Designing a minibinder against beta-hydroxyacyl-ACP dehydratase from Paenibacillus

The target is a beta-hydroxyacyl-ACP dehydratase, an enzyme of fatty acid synthesis. The site examined here poses a mixed chemical problem. An exposed strand offers backbone groups for pairing, a neighbouring helix presents both acidic and greasy residues, and the surrounding loops are rich in proline. A binder has to cover the nonpolar surface without leaving charged and polar groups unanswered. All binding results below, like the structures behind them, are calculated by models; none has been measured in a laboratory.

Target sequence: MTNPSEAYVRMIEQLPQRPPFRFVEQIDRYEAGQYLLASIRLQSVRGPMRCLPAFPEACVMEGLAQSAVLLVQLETGPLREGEVPILGSLFMRQSKAVAWHETLRYEVKPIRLLASQARIEATAYAAGEVVAEGELSLAKIQTLTKGG
Starting binder, 94 residues: MSSSKKTYRLKFKLGGEPLLLVIEEDEETGELRFRVNNSPIFVRPPTEEEIEEIIEEIKEELEEAEEEDEDDDEVQMKKKFLNQFLILFEAQRQ

The two are predicted to dock like this:
């Protein structure tokens, strides 16, 4: 049994983003050094975006980025106090609109992991088909300086 | 003229830092390529002040886009993403 679901829930809850700006609901599978699978039922975040006909491309991009942060935390350890992830660059192709009734599934794979930087290959699926794919560069920076 | 790519630039501040989001569309495939440099637009929650500044900047860009050619596919992509970001940042207000 390799699904410690309670730990995964805590990791998601500790993402810097909060609802409704959080686009990952669960980690479905993690294979160290290989990949992380995560997902979200899109109806769960539709409320603020009820006027839009489909899940926005910007949100797909954000969901992939959030999934990548989770992968990095599992590979290199959780964010330390005062540490924030920064998206250094993101490239994404989106080939299909994603309907609100879908479950969006993210697959993120490490291309290169260093102590403070990562490059990650990312793919999003809906209904078993690729709807977006790309590559992300993430960094960790320390923002906490307690001078008084 | 063998391929068409359209580039859209969105500028706003995040945490007092300027952010540039570049969106490129491949006209043949409809694929969108997104670039964000030097800032964590998608992995750091903005402050309330940052949210309000971003919202105002997006609204100004939307007003400018409304004065452009409405039948231009490039203008429509710009308006689409500006509207998406507006909704996202307005949804973050508490």
């Amino acid at each position: 049994m390799t699904n410690p679901s309670e730990a995964y829930v805590r990791m998601i809850e500790q993402l810097p983003q909060r609802p409704p700006f959080r686009f990952v609901e669960q980690i479905d599978r993690y294979e160290a050094g290989q990949y992380l699978l995560a997902s979200i039922r899109l109806q769960s975040v539709r409320g603020p975006m009820r006027c839009l006909p489909a899940f926005p491309e910007a949100c797909v991009m954000e969901g992939l980025a959030q999934s990548a942060v989770l992968l990095v935390q599992l590979e290199t350890g959780p964010l330390r106090e005062g540490e924030v992830p920064i998206l250094g660059s993101l490239f994404m192709r989106q080939s299909k609109a994603v309907a609100w009734h879908e479950t969006l599934r993210y697959e993120v794979k490490p291309i290169r992991l260093l102590a403070s930087q990562a490059r990650i290959e990312a793919t999003a699926y809906a209904a078993g088909e690729v709807v977006a794919e790309g590559e992300l560069s993430l960094a960790k920076i320390q923002t906490l300086t307690k001078g008084g | 003229m063998s391929s068409s790519k359209k580039t859209y630039r969105l500028k706003f501040k995040l945490g007092g830092e300027p952010l540039l989001l570049v969106i490129e569309e491949d006209e043949e495939t409809g694929e969108l390529r997104f670039r964000v440099n030097n800032s964590p637009i998608f992995v750091r929650p903005p402050t309330e002040e940052e949210i309000e500044e971003i919202i105002e900047e997006i609204k100004e860009e939307l007003e400018e886009a409304e004065e452009e050619d409405e039948d231009d596919d490039e203008v429509q992509m710009k308006k689409k993403f500006l509207n998406q970001f507006l909704i996202l940042f307005e949804a973050q207000r508490q």

In the starting design, binder strand 3 and the loop after it lie near the target strand that runs from V84 to Q94. Binder helix 2 lies near the target helix that begins at E57 and near the loops around F21, P48 and P56. This design is the first reference, and each variant is compared with the best design so far.

The first variant carries L32M/N83I/Q84H/Q92M, and its predicted binding is weaker than that of the starting design, which remains the reference. Q84, on binder helix 2, touches the target's P56 and hydrogen-bonds to E57 and to the backbone of A58. Q92 rests on the target's F21, L32 makes only slight contact, and N83 has no steady partner. The variant is not placed with confidence, so its new contacts are unknown. One possible reason is that histidine does not replace the hydrogen bonds of Q84.

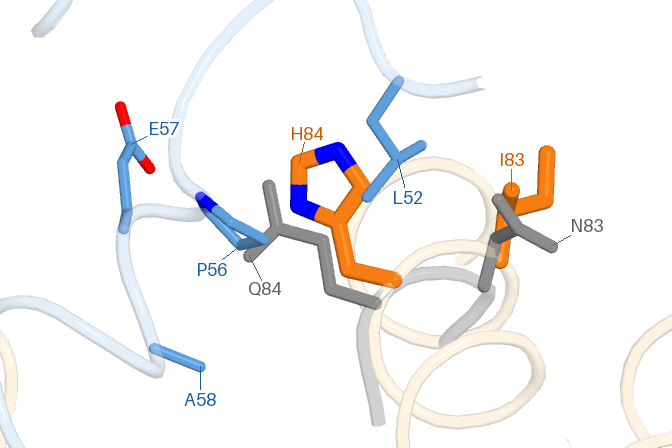
Binder mutations Q84H and N83I, with the old side chains in gray, the new ones in orange and target residues L52, P56, E57 and A58 in blue. Dashes in these pictures mark polar contacts in a single prediction; only those that persist from model to model count as bonds in the text.

The variant G30H/R35Y/F85V is expected to reduce affinity greatly, so the starting design is kept. In that design, binder R35 on strand 3 lies against the target's F91, binder F85 on helix 2 covers the target's A58, and G30 has no steady contact. The model gives no reliable position for the variant. Valine is smaller than phenylalanine and has no ring, so it may cover A58 less well, but the three mutations cannot be separated.

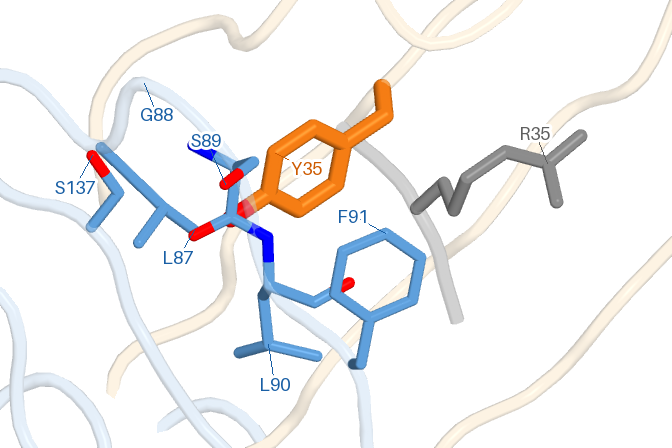
Binder mutation R35Y, laid onto the earlier design's pose, near target residues L87, G88, S89, L90, F91 and S137.

With E31D/L88S, predicted binding is again weaker than in the starting design, which stays in place. Binder E31, on strand 3, sits against the target's R93, while binder L88, on helix 2, fills a nonpolar spot beside the target's F21 and C59. No trustworthy pose is available for the variant. Serine is small and polar, which probably suits that spot poorly. Aspartate keeps the negative charge of E31 on a shorter side chain, and its share of the loss is unknown.

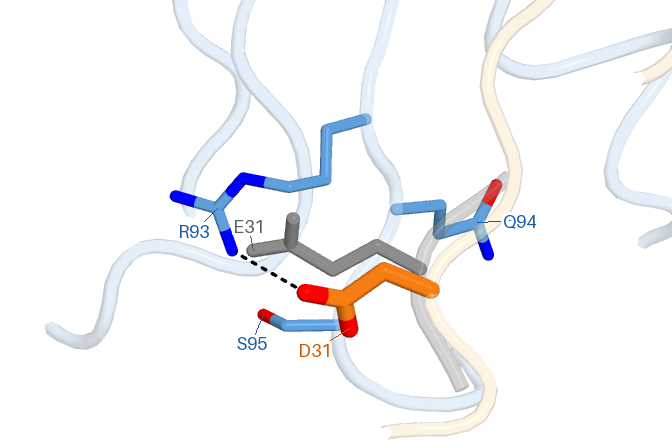
Binder mutation E31D near target residues R93, Q94 and S95.

The variant N37E/P40F/V43T/F81I is predicted to bind much more weakly, and none of its mutations is carried forward. Before the change, binder V43 in the loop touches the target's P85 and I86, and binder F81 on helix 2 lies against the target's E57. N37 only grazes G88 and S89, and P40 has no steady contact. The variant's own contacts cannot be read with confidence. Isoleucine is nonpolar but lacks an aromatic ring, so it may be a poor stand-in for F81.

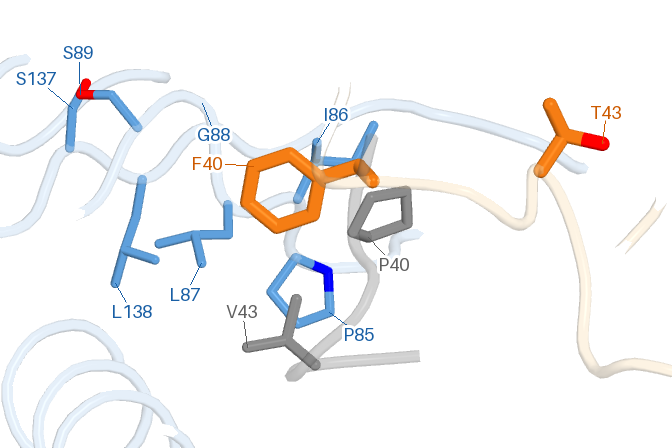
Binder mutations V43T and P40F, laid onto the earlier design's pose, near target residues P85, I86, L87, G88, S89, S137 and L138.

The variant F34N/F81G is also expected to reduce affinity by a large margin, leaving the starting design as the best so far. Binder F34, on strand 3, packs against the target's E57, M61 and M92, and F81 reaches E57 from helix 2. The modelled complex is too uncertain to show what replaces these contacts. The mutations remove two aromatic side chains, leaving a small polar group at one position and no side chain at the other. That loss of nonpolar surface is a likely reason, though the two effects are not isolated.

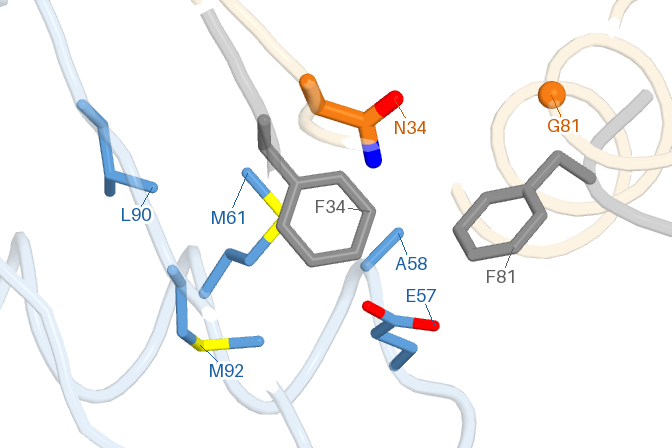
Binder mutations F34N and F81G near target residues E57, A58, M61, L90 and M92.

The variant V43G/L88M has much stronger predicted binding than the starting design. It becomes the best design so far, and both mutations are carried forward. Binder M88 keeps the contacts of leucine with the target's F21 and C59 and adds A58. G43 gives up the valine's packing on P85 and I86, but its backbone hydrogen-bonds to Q17 and E62. Elsewhere, binder N38 and S39 pair through their backbones with the target's G88 and L87, and binder F42 reaches A58. Methionine's longer, flexible side chain may help at position 88, but neither mutation can take sole credit.

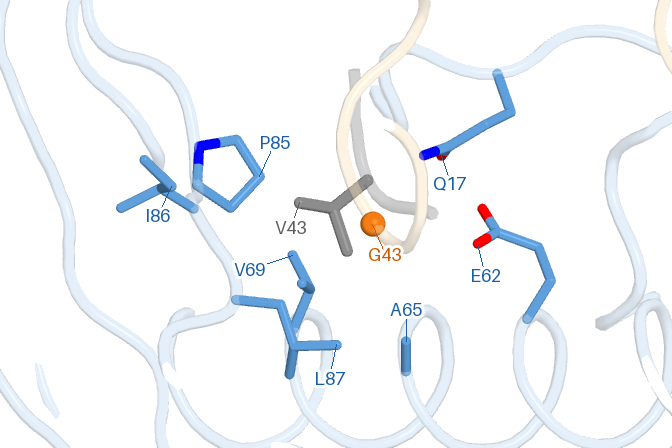
Binder mutation V43G near target residues Q17, E62, A65, V69, P85, I86 and L87.

From this new reference, R44K/M88F is expected to weaken binding greatly, and it is set aside. Binder K44 makes slight contacts, much as R44 does. F88 still touches the target's F21 but turns to F23 and leaves A58 and C59. The S39 backbone pairing with L87 and the G43 backbone bond to E62 also disappear. A rigid aromatic ring probably fits the space used by M88 less well, although R44K changes at the same time.

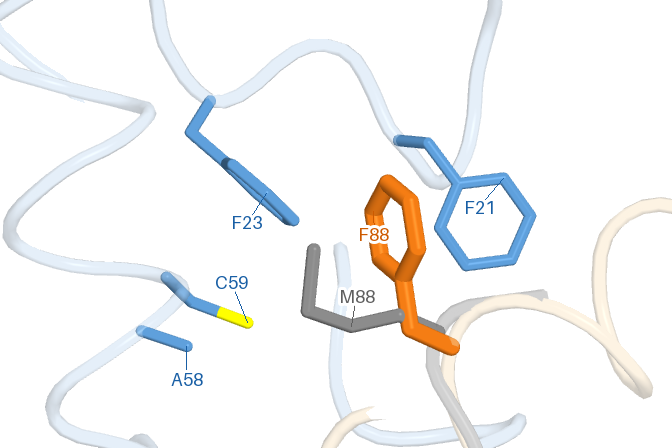
Binder mutation M88F near target residues F21, F23, A58 and C59.

The variant N37T/G43V/M88L has much weaker predicted binding than the best design so far, which is unchanged. It restores the starting residues at positions 43 and 88, so it differs from the starting design only by N37T. Binder V43 regains P85 and I86 but loses its backbone bond to the target's E62, and L88 no longer touches A58. T37 makes the same faint contacts with G88 and S89 as N37 does. The shorter reach of leucine may contribute, but position 43 changes too.

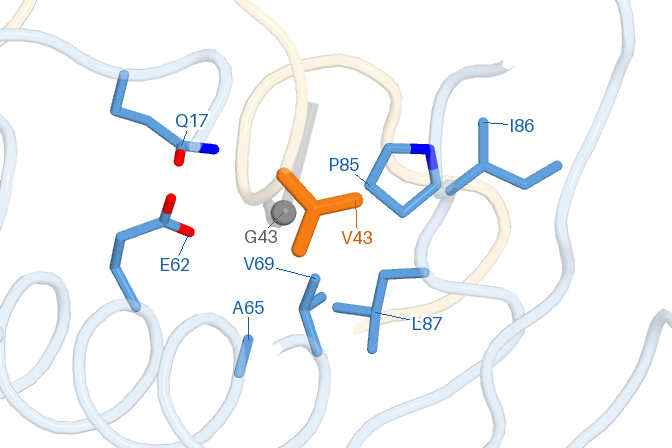
Binder mutation G43V near target residues Q17, E62, A65, V69, P85, I86 and L87.

For F42M/R44M, predicted binding is weaker, and the reference does not change. Binder F42, in the loop, touches the target's A58, M61, E62 and L87. Methionine keeps the last three and exchanges A58 for A65. At position 44, methionine packs against the target's V84, where arginine makes only slight contacts with Q17 and P85. These contacts look at least as good as the old ones, so they do not explain the loss.

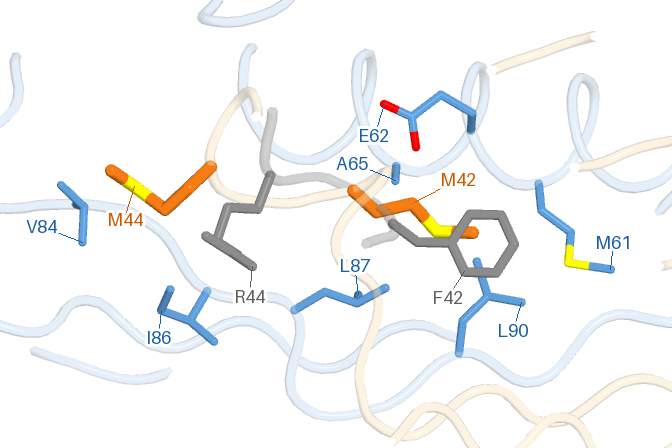
Binder mutations F42M and R44M near target residues M61, E62, A65, V84, I86, L87 and L90.

The variant L32I/A91K is expected to reduce affinity greatly and is not kept. Binder I32 preserves the backbone pairing with the target's Q94. The clearer change is on helix 2, where A91 sits against the target's F21 and P48 and lysine has no steady contact at all. A long, charged side chain is probably a poor match for that nonpolar patch. The G43 backbone bond to E62 is lost as well, and the variant cannot show how much L32I matters.

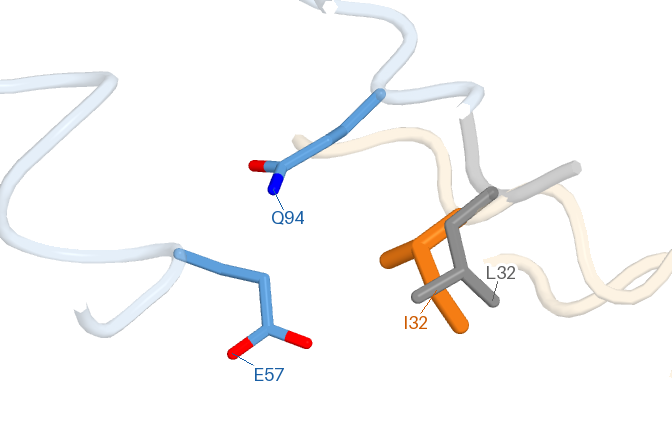
Binder mutation L32I near target residues E57 and Q94.

With E31D/L32I/V36N/Q84A, predicted binding is much weaker, and the best design so far stands. In that design, binder E31 forms a salt bridge with the target's R93, while L32 and V36 pair through their backbones with Q94 and L90. Q84 again hydrogen-bonds to E57 and to the backbone of A58. The variant has no dependable pose. Alanine cannot make the side-chain hydrogen bonds of Q84, which is a plausible part of the loss among four simultaneous mutations.

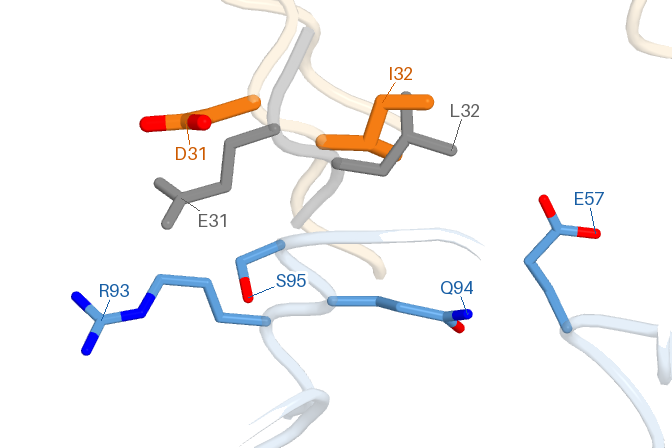
Binder mutations E31D and L32I, laid onto the earlier design's pose, near target residues E57, R93, Q94 and S95.

The variant R33E/V36I/I41F/E53K is expected to enhance affinity, and all four mutations enter the best design so far. On strand 3, binder R33 has its positive charge close to that of the target's R93. Glutamate keeps the packing on F91 and R93 and adds a salt bridge to R93, a probable reason for the gain. I36 retains the backbone pairing with L90, while F41 and K53 have no steady contact. Binder F42 loses A58, so that contact is not essential to the improvement.

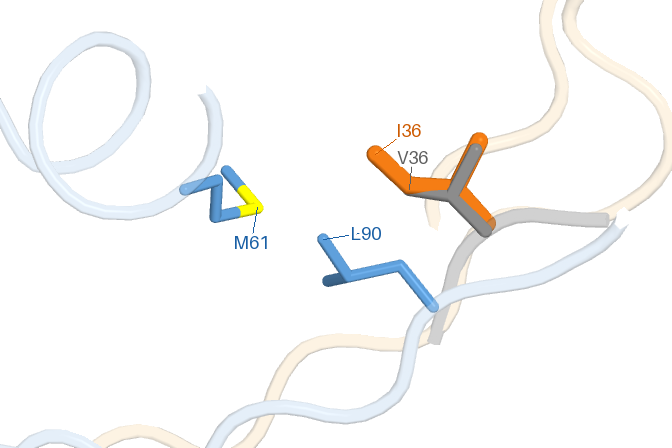
Binder mutation V36I near target residues M61 and L90.

The variant G43V/K80R/I87V has stronger predicted binding than the best design so far and replaces it, with all three mutations retained. Binder V43 keeps its backbone bonds to the target's Q17 and E62, and its side chain now packs on A65, V69, P85, I86, L87 and L138. This added nonpolar contact probably helps. R80 preserves the salt bridge to E57, V87 still covers M49 and L52, and Q84 gains a hydrogen bond to the backbone of E57. The same G43V mutation appears earlier in a weaker variant, so its value seems to depend on the residues around it.

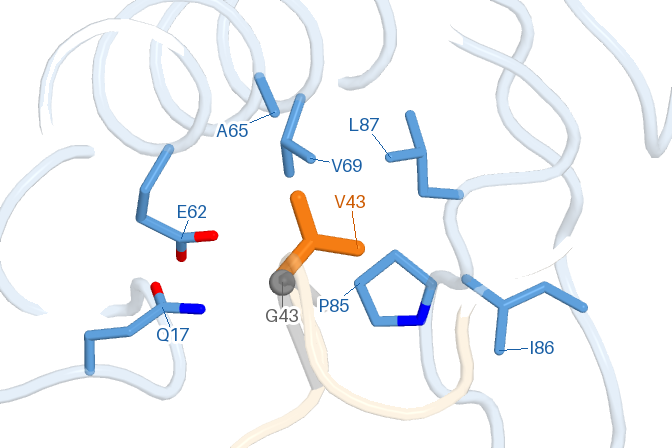
Binder mutation G43V near target residues Q17, E62, A65, V69, P85, I86 and L87.

The variant L32N/E33K/R35Y/Q84H is predicted to bind much more weakly, so the reference is retained. Binder K33 still packs on the target's F91 and R93 but loses the salt bridge, as expected when a positive charge faces another. Y35 moves from F91 to S89. H84 touches L52 and P56 without the hydrogen bonds of glutamine. N32 keeps its backbone pairing with Q94, and E31 gains a salt bridge with R93, which evidently does not offset the other changes in the prediction.

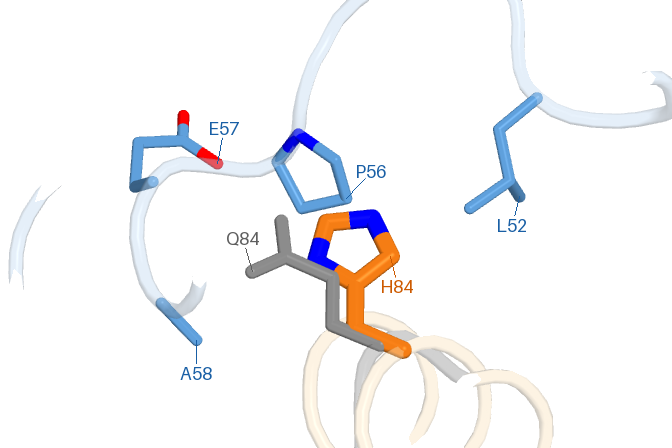
Binder mutation Q84H near target residues L52, P56, E57 and A58.

For R35Y/F42R/R44Q/Q84E, a large drop in affinity is expected, and nothing is carried forward. Binder E84 places a negative charge near the target's E57 and loses the hydrogen bonds of Q84, a likely source of trouble. R42 gives up M61, E62 and L87 for a faint contact with Q17. Q44 loses V84, and Y35 again lies on S89 instead of F91. Binder F41 gains contact with F21 and A58, but the overall prediction is still much poorer.

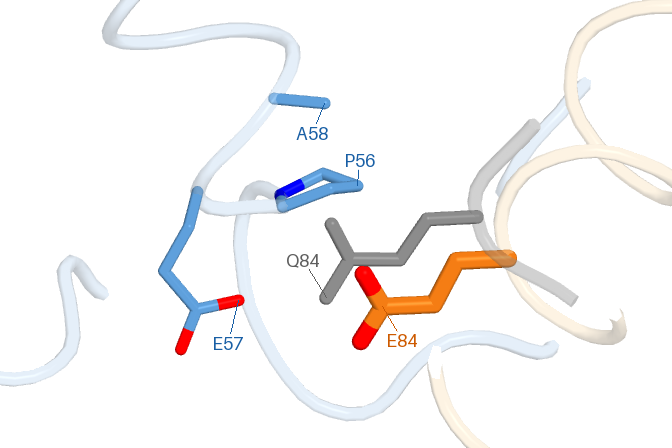
Binder mutation Q84E near target residues P56, E57 and A58.

The variant L32N/F34M/R44G also has much weaker predicted binding than the best design so far. Binder M34 still touches the target's E57 and keeps the backbone pairing with M92, but its side chain no longer packs on M61 or M92. G44 loses the contact with V84, and V43 loses A65, V69 and its backbone bond to E62. N32 keeps its pairing with Q94. Replacing the aromatic ring of F34 may weaken the nonpolar contact, though three positions change together.

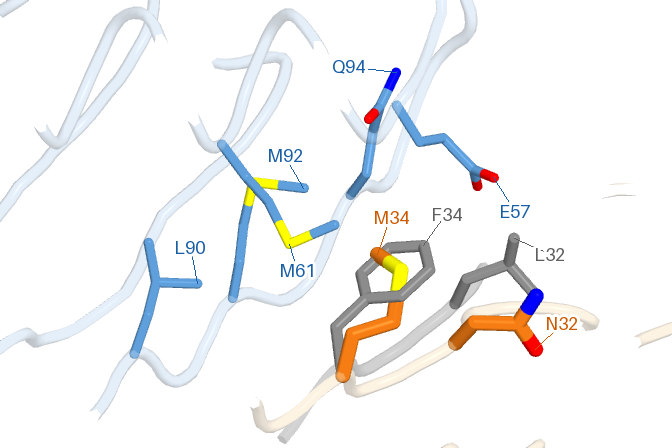
Binder mutations F34M and L32N near target residues E57, M61, L90, M92 and Q94.

The overall best is therefore the variant that introduced G43V/K80R/I87V. Relative to the starting design it carries R33E/V36I/I41F/E53K/K80R/I87V/L88M, with valine back at position 43. Its predicted binding is much stronger than that of the starting design, and its modelled interface is confident.

Final binder sequence: MSSSKKTYRLKFKLGGEPLLLVIEEDEETGELEFRINNSPFFVRPPTEEEIEKIIEEIKEELEEAEEEDEDDDEVQMKKRFLNQFLVMFEAQRQ

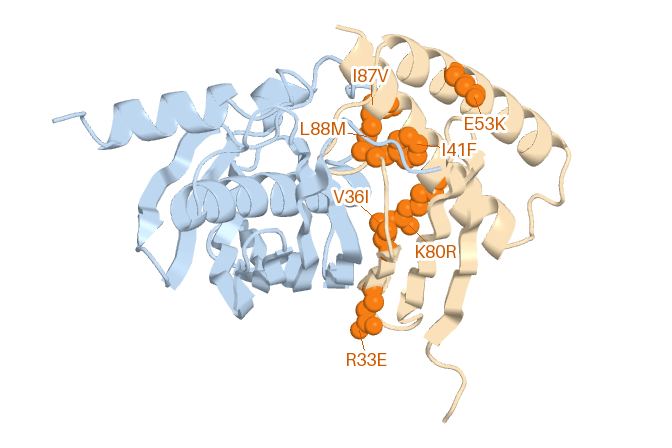
The whole final complex, with the target in pale blue, the binder in pale orange and the side chains that differ from the start as orange spheres.

Taken together, the predictions favor a binder that pairs its strand 3 and following loop with the target strand and matches charges at the edges. Glutamate at binder positions 31 and 33 suits the target's R93, and lysine or arginine at position 80 can answer E57. Q84 appears valuable for its hydrogen bonds near E57 and A58; histidine, alanine and glutamate there all occur in weaker variants. Backbone pairing alone is not enough, since variants with isoleucine or asparagine at position 32 keep the bond to Q94 and still fare worse.

The nonpolar surface favors phenylalanine at binder positions 34, 42 and 81, methionine at 88, and a small residue such as alanine at 91. Position 87 accepts isoleucine or valine with the same contacts. Valine at 43 is best in the final setting, although glycine also works in an earlier one. The predictions advise against lysine at 91, a positive charge at 33, and tyrosine in place of R35, which appears only in much weaker variants. R44 is also worth keeping, though the reason is unclear. Most of these mutations were tested in company, so each preference is a guide for further single changes, not a settled rule.